# Nanobody substitutions against an Archangiaceae N-acetylmuramoyl-L-alanine amidase

Target, N-acetylmuramoyl-L-alanine amidase from Archangiaceae (possibly one domain): MATSNASALGASGSASSSSPLPEGPLSEGSKGPDVQRLQAVLIQLGYLSGKADGDFGPKTKQALTRFQRDWRLTQDGGYGPRTRAALLKALVPVKKPPVVSKPSRNQASRGGVAIDAIVLHHTGTNSARVDLATLRWVRGNNRVSSHYLVGPDGTVYQLVPDSMTAWHAGRSSLHGDTEPSVNARSIGIEITNDGTGQTPFTEAQYRALEQLVPYLARRYWVPKENILGHRDVAPGRKTDPADNFDWARVRRAVDAAV

Starting nanobody, numbered sequentially along the chain: DVQLVESGGGSVQAGGSLRLSCAASGRTFIIFNMAWFRQAPGKEREFVVAIHLIARETSYADSVKGRFTISVDNAKDTVYLQMNSLKPEDTAVYYCAANSMGWRDPERYDYWGLGTQVTVSS

Computed backbone of the complex, before any changes:
Amino acid sequence: MATSNASALGASGSASSSSPLPEGPLSEGSKGPDVQRLQAVLIQLGYLSGKADGDFGPKTKQALTRFQRDWRLTQDGGYGPRTRAALLKALVPVKKPPVVSKPSRNQASRGGVAIDAIVLHHTGTNSARVDLATLRWVRGNNRVSSHYLVGPDGTVYQLVPDSMTAWHAGRSSLHGDTEPSVNARSIGIEITNDGTGQTPFTEAQYRALEQLVPYLARRYWVPKENILGHRDVAPGRKTDPADNFDWARVRRAVDAAV
Amino acid sequence: DVQLVESGGGSVQAGGSLRLSCAASGRTFIIFNMAWFRQAPGKEREFVVAIHLIARETSYADSVKGRFTISVDNAKDTVYLQMNSLKPEDTAVYYCAANSMGWRDPERYDYWGLGTQVTVSS
Repeated sequence: MATSNASALGASGSASSSSPLPEGPLSEGSKGPDVQRLQAVLIQLGYLSGKADGDFGPKTKQALTRFQRDWRLTQDGGYGPRTRAALLKALVPVKKPPVVSKPSRNQASRGGVAIDAIVLHHTGTNSARVDLATLRWVRGNNRVSSHYLVGPDGTVYQLVPDSMTAWHAGRSSLHGDTEPSVNARSIGIEITNDGTGQTPFTEAQYRALEQLVPYLARRYWVPKENILGHRDVAPGRKTDPADNFDWARVRRAVDAAV
Repeated sequence: DVQLVESGGGSVQAGGSLRLSCAASGRTFIIFNMAWFRQAPGKEREFVVAIHLIARETSYADSVKGRFTISVDNAKDTVYLQMNSLKPEDTAVYYCAANSMGWRDPERYDYWGLGTQVTVSS
């Protein structure tokens, strides 16, 4: 039976036949079936064009270096254990959860600023309906909004397109930087919760966040250190999300995806 | 420049009633929620009740449910707090506050009145 292009994932070679990727190491100058398997994965992920020819040449090195940059690895162009682990993660799809559109007029241009942060909030109520009224319909000098609201039943409302600025962070900084503004560089996610520290965030809310946050982080290449709470970008002024928010769940989901 | 003015405080015997008013004035801001907080001597400021003027929903502290009722006169930008079956434990300065996304956290409110004293004698 002739070898087929179905071998783009899991093609047999000198490495484990149950894995789509060889153990390595591989680098410029390497040849053979293991290089061909690596190249097939890079083609599938959109980093390499052409055919998986089994020759680790300059084009393969360049493709691997671009992958390493996106995945915040050492950009050495070589295939080792950390690059293999990241490639295996990249093969697992991270999908946007279903959203319910509830547009807010409270938005503005990002002014060409790229998204590189995600800021989590609690709303201060137990009612998604009240929170939607605030985030969508408040006007004048008290305008507030977020890109997303996650209700107690886990429904993810999208209020502001990712490409537009929402007004969620107020006076704030990211790791000491006030320019560009946190609003302009971030996605704001509000979570319906009264913020008392006594009302649990629901399992449905965590399941929604475990899908939404990794999706946004991968889509916009958000550094893990830029996935934070309102309290972290406005210390001394803000306390959200509340102390009972289980950050470990969110961080584990992000770690599995990026 | 929103100004909030409370009125209606005073002294009453236990079991009695009082009606507080909070009138908002100023043409610069739109009021979307109003709340009552109270503070007894030596205690932290405590949430009593809030109303969201757009959603038309209310939230009461457990300690006042069934005894206190909030209402709104949108034409006058005035919120009322009807306090029935008053207890000595209700003795406090009552403050009106406005325009917070969250209801129960006093730190989230930017606009406050000066307060009105309520004293309930046993």

All structures and binding effects described here were predicted by computer, and none were measured.

## G102Y

The G102Y mutant scored far below the starting nanobody, which was the first baseline. G102, in the binder's CDR3, had formed a main-chain hydrogen bond with T123 in a target loop. With tyrosine there, no reliable binding pose emerged. Such a bond brings two backbones close together, so a likely explanation is that the ring had no room. The baseline was kept.

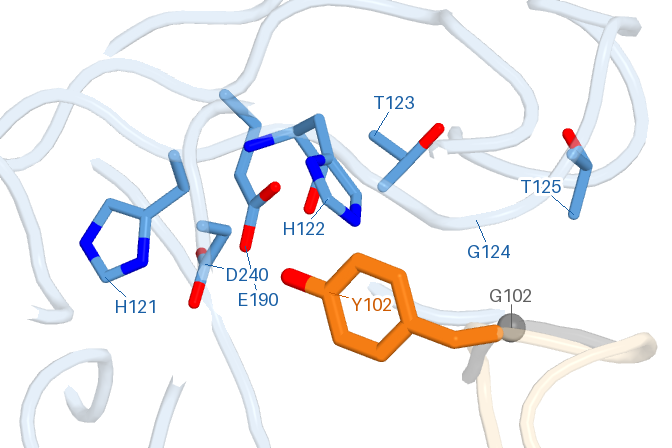
G102Y overlaid on the earlier pose near target H122, T123 and G124, with the old side chain gray, the new one orange and target residues blue. Throughout, dashed lines are the polar contacts of just the one model drawn; the text follows the consensus of the predictions, so the two can differ.

## I54V and D105S

Combining I54V with D105S gave a mutant that underperformed badly in silico and was dropped. I54 in CDR2 had rested against A133 and W137 on a target helix, while D105 in CDR3 only grazed target T239. The new complex could not be modelled with confidence. Valine is one carbon shorter than isoleucine and may have covered the helix less well, but either substitution could have been responsible.

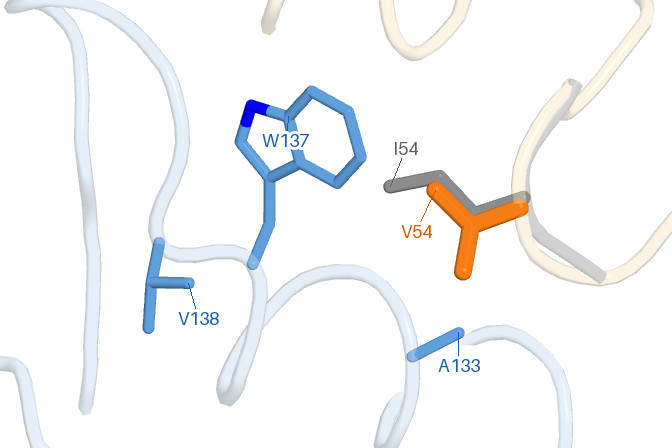
I54V beside target A133, W137 and V138.

## G102N

G102N was far inferior to the baseline by the score and was not kept. The model no longer settled on a pose, leaving no support for the backbone bond to target T123. Asparagine is smaller and more polar than tyrosine, yet it fared similarly. That suggested the position needed either glycine's lack of a side chain or its unusual backbone freedom.

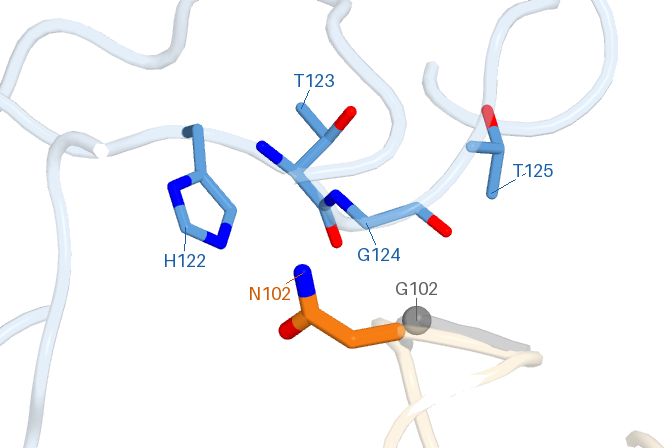
G102N superimposed on the earlier pose, next to target H122, T123, G124 and T125.

## M101D

With M101D, the design scored well below the baseline, so methionine stayed. This CDR3 side chain had lain against the target's helical T134 and L135 and reached E190 on a strand. The mutant had no dependable pose. Aspartate probably suited the site poorly because it replaced a long, flexible, nonpolar chain with a short acid, near both a leucine and another negative charge.

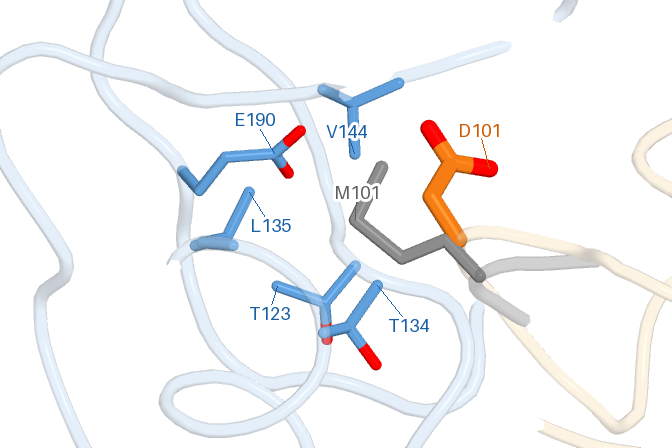
M101D with target T123, T134, L135, V144 and E190.

## I54P and M101R

The I54P and M101R double mutant underperformed by a wide margin in silico and was discarded. Binder I54 had covered target A133 and W137, and binder M101 had touched T134, L135 and E190, but neither replacement could be placed confidently. Proline could have distorted CDR2. Arginine might in principle pair with E190, but would also bring a charge into a partly nonpolar site. Their effects could not be separated.

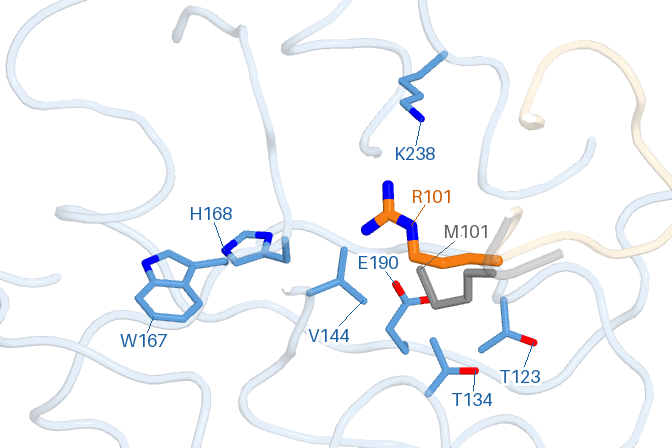
M101R laid onto the earlier pose, with target residues including T134, V144 and E190.

## R108L

R108L scored far below the baseline, which again stayed in place. The CDR3 arginine had hydrogen bonded to the backbone of target H122 and T123, and the leucine mutant yielded no convincing complex. A leucine side chain cannot form hydrogen bonds, so this part of the interface may have needed a polar group.

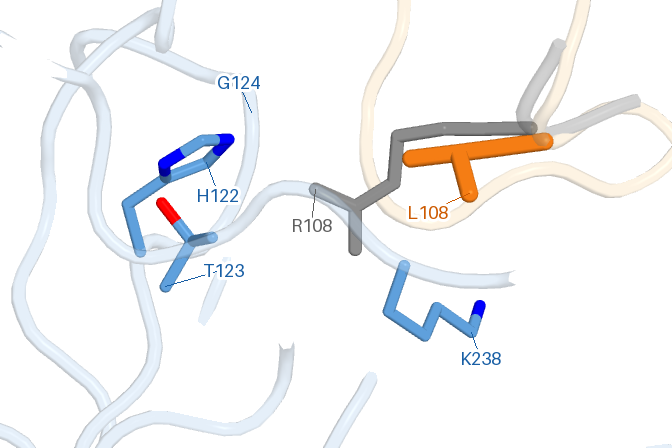
R108L placed on the earlier pose near target H122, T123, G124 and K238.

## I54R and N99E

Together, I54R and N99E were much inferior by the score and were not carried forward. Binder I54 had provided nonpolar contact with target A133 and W137, whereas N99 in CDR3 had only brushed target N142. The mutant's pose was too uncertain to interpret. Both substitutions added a charge, and either the arginine over the helix or the glutamate in CDR3 could have been unfavorable.

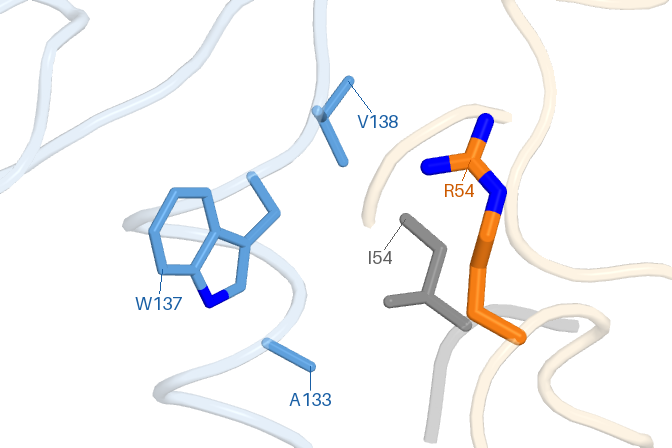
I54R overlaid on the earlier pose beside target A133, W137 and V138.

## F32Y

F32Y outperformed the baseline by a large margin in silico and became the new baseline. In CDR1, the phenylalanine had leaned on target T134 and V138, and tyrosine touched the same residues. The substitution preserved the aromatic ring and added a hydroxyl, which may have suited a partly exposed position. No new hydrogen bond appeared, however, and the contacts did not explain the size of the gain.

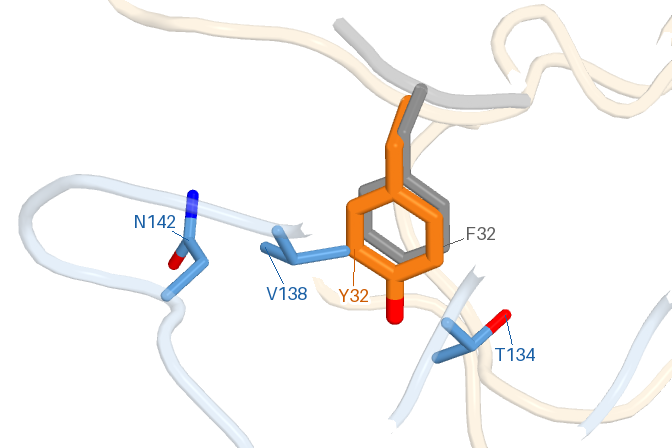
F32Y with target T134, V138 and N142.

## E57D

The E57D mutant scored far below the F32Y baseline and was set aside. E57 in CDR2 had formed a salt bridge with target R129 and packed against both R129 and V130 on the helix. Aspartate kept the salt bridge and the V130 contact but lost the packing against R129. Charge alone was apparently not enough, and glutamate's extra methylene probably let it lie along the arginine while pairing with it.

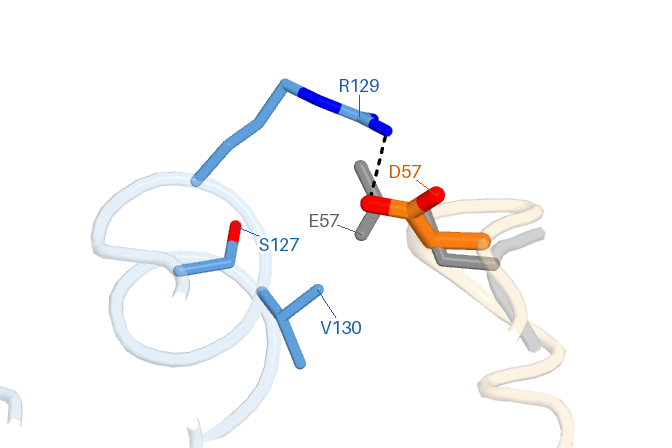
E57D near target S127, R129 and V130.

## D110Y

D110Y was superior by the score and joined F32Y in the baseline. The CDR3 aspartate had made only marginal contact with N142 in a target loop, whereas tyrosine packed against it. Binder N99 also gained a hydrogen bond to N142. The broad ring plausibly offered the asparagine a better surface and helped position it for that neighboring bond.

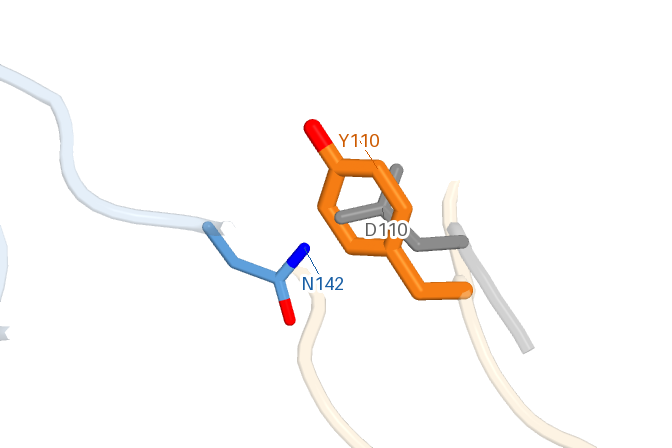
D110Y beside target N142.

## R104Y and R108Q

Introducing R104Y and R108Q into CDR3 produced a mutant that scored above the baseline, and both were carried forward. Binder R104 had lacked a consistent target partner, while Y104 packed against D194 in a target loop. In this baseline, binder R108 sat close to the similarly charged target K238. Q108 instead packed against K238 and hydrogen bonded both to it and to the backbone of target R237. Elsewhere, binder I30 gained contact with target G140.

Glutamine presumably relieved the repulsion while keeping the hydrogen bonding ability that leucine had lacked. Because the substitutions arrived together, neither could be credited alone.

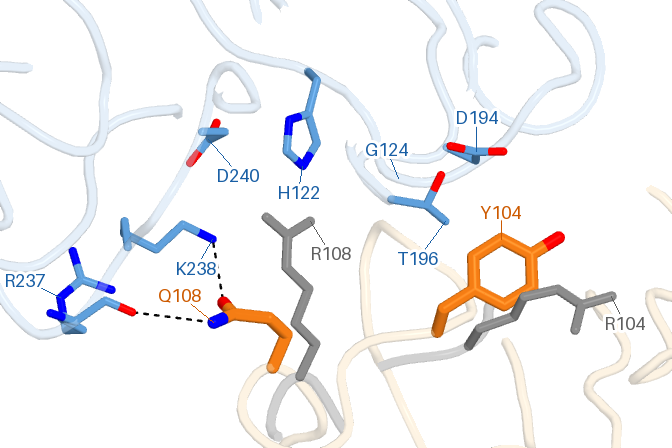
R104Y and R108Q among target residues including D194, R237 and K238.

## H52R

H52R underperformed the baseline severely in silico, so histidine was retained. H52 in CDR2 had sat against target V130 and A133 and hydrogen bonded to T134. With arginine, no trustworthy pose was found. The compact ring had both packed and bonded along the helix, and a longer, positively charged chain probably could not do the same in that space.

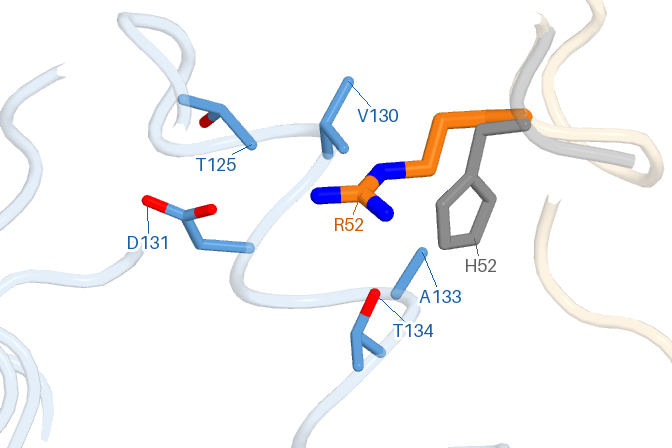
H52R superimposed on the earlier pose near target V130, D131, A133 and T134.

## Y32D and E57F

The mutant carrying Y32D and E57F was far inferior by the score and was dropped. In the baseline, binder Y32 touched target T134, while binder E57 hydrogen bonded to S127, packed against R129 and V130, and formed its salt bridge with R129. The mutant could not be positioned reliably. Aspartate removed an aromatic surface and phenylalanine removed the acid, so either or both could have caused the decline.

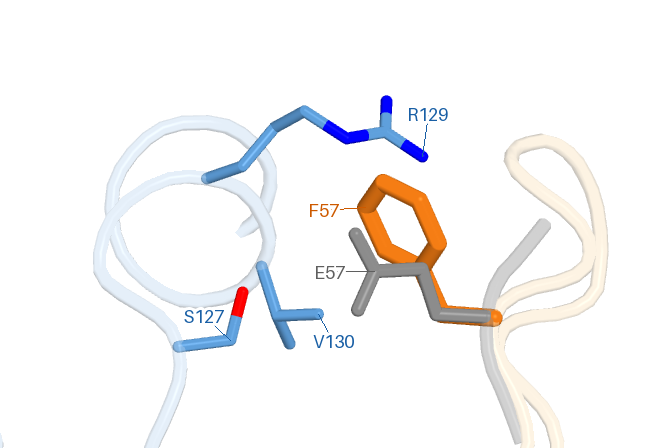
E57F laid onto the earlier pose beside target S127, R129 and V130.

## M101Y and Y110S

Pairing M101Y with Y110S scored far below the baseline, and neither was kept. Binder M101 had contacted target T123, D131, T134 and L135. Tyrosine retained T134 and L135, reached V144 and E190, and hydrogen bonded to E190, but gave up T123 and D131. S110 lost the hold that Y110 had on target N142.

The contacts of binder I30 with target G140 and binder Y32 with target T134 also disappeared. The bulkier residue at 101 may have shifted the binder, or losing the ring at 110 may have loosened it. The new hydrogen bond did not make up for the losses.

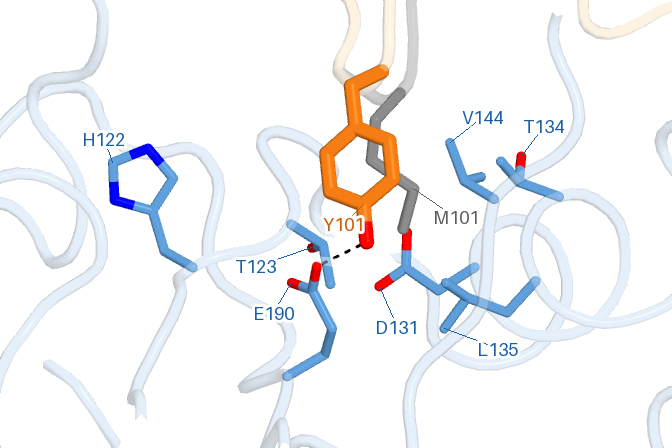
M101Y with target T123, D131, T134, L135, V144 and E190.

## G102L

G102L heavily underperformed in silico, leaving the baseline unchanged. Glycine still made its backbone bond to target T123, while leucine gave no credible pose. Aromatic, polar and aliphatic replacements had now all fared poorly, which pointed to space or backbone shape as the constraint.

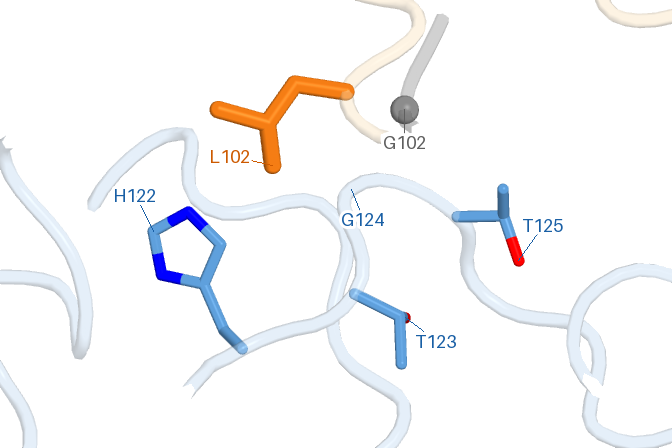
G102L overlaid on the earlier pose near target H122, T123, G124 and T125.

## Q108E

Q108E scored about level with the baseline, and glutamine was retained. Binder Q108 had hydrogen bonded to the backbone of target R237 and to K238, and had packed against that lysine. Glutamate exchanged these contacts for a salt bridge with K238, while binder I30 lost contact with target G140. The charge pair seemed to roughly offset what was lost.

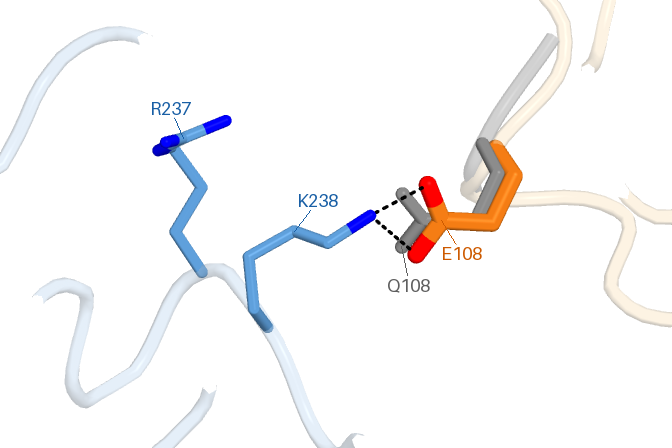
Q108E beside target R237 and K238.

## The best design and what the target favors

The best design carried F32Y, R104Y, R108Q and D110Y. It scored far above the starting nanobody and had a confidently predicted interface.

Final sequence: DVQLVESGGGSVQAGGSLRLSCAASGRTFIIYNMAWFRQAPGKEREFVVAIHLIARETSYADSVKGRFTISVDNAKDTVYLQMNSLKPEDTAVYYCAANSMGWYDPEQYYYWGLGTQVTVSS

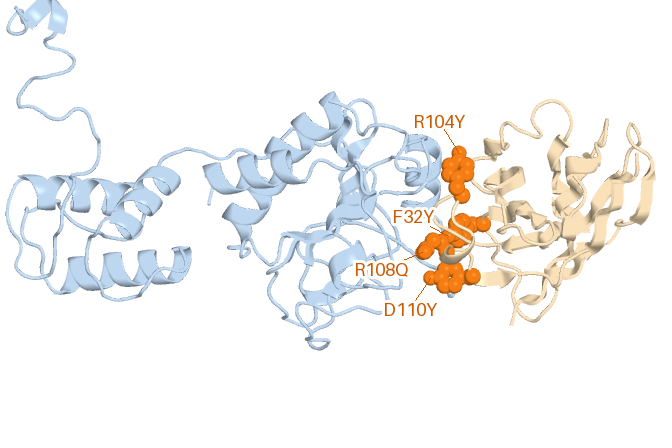
The final complex, with the target pale blue, the binder pale orange and side chains that differ from the start shown as orange spheres.

The predictions favored a close fit to the target helix around R129 to W137. On the binder, that meant a compact hydrogen bonding ring at H52, a nonpolar side chain at I54, the full length of glutamate at E57, and flexible methionine at 101. Tyrosine was much preferred to phenylalanine at 32. The case for I54 was less direct, since it was only changed alongside other residues.

Against the target's T123 to T125 loop, the models favored backbone pairing through binder G102 and W103, with the tryptophan also covering T125 and V130, although W103 was never varied. Around that core, they favored tyrosine at 110 against target N142 and glutamine or glutamate at 108 facing target K238. Tyrosine at 104, against target D194, was supported only together with R108Q.

The predictions argued against replacing binder G102, placing aspartate at 101 or arginine at 52, shortening the acid at 57, or using leucine at 108. A positive charge beside target K238 also looked best avoided.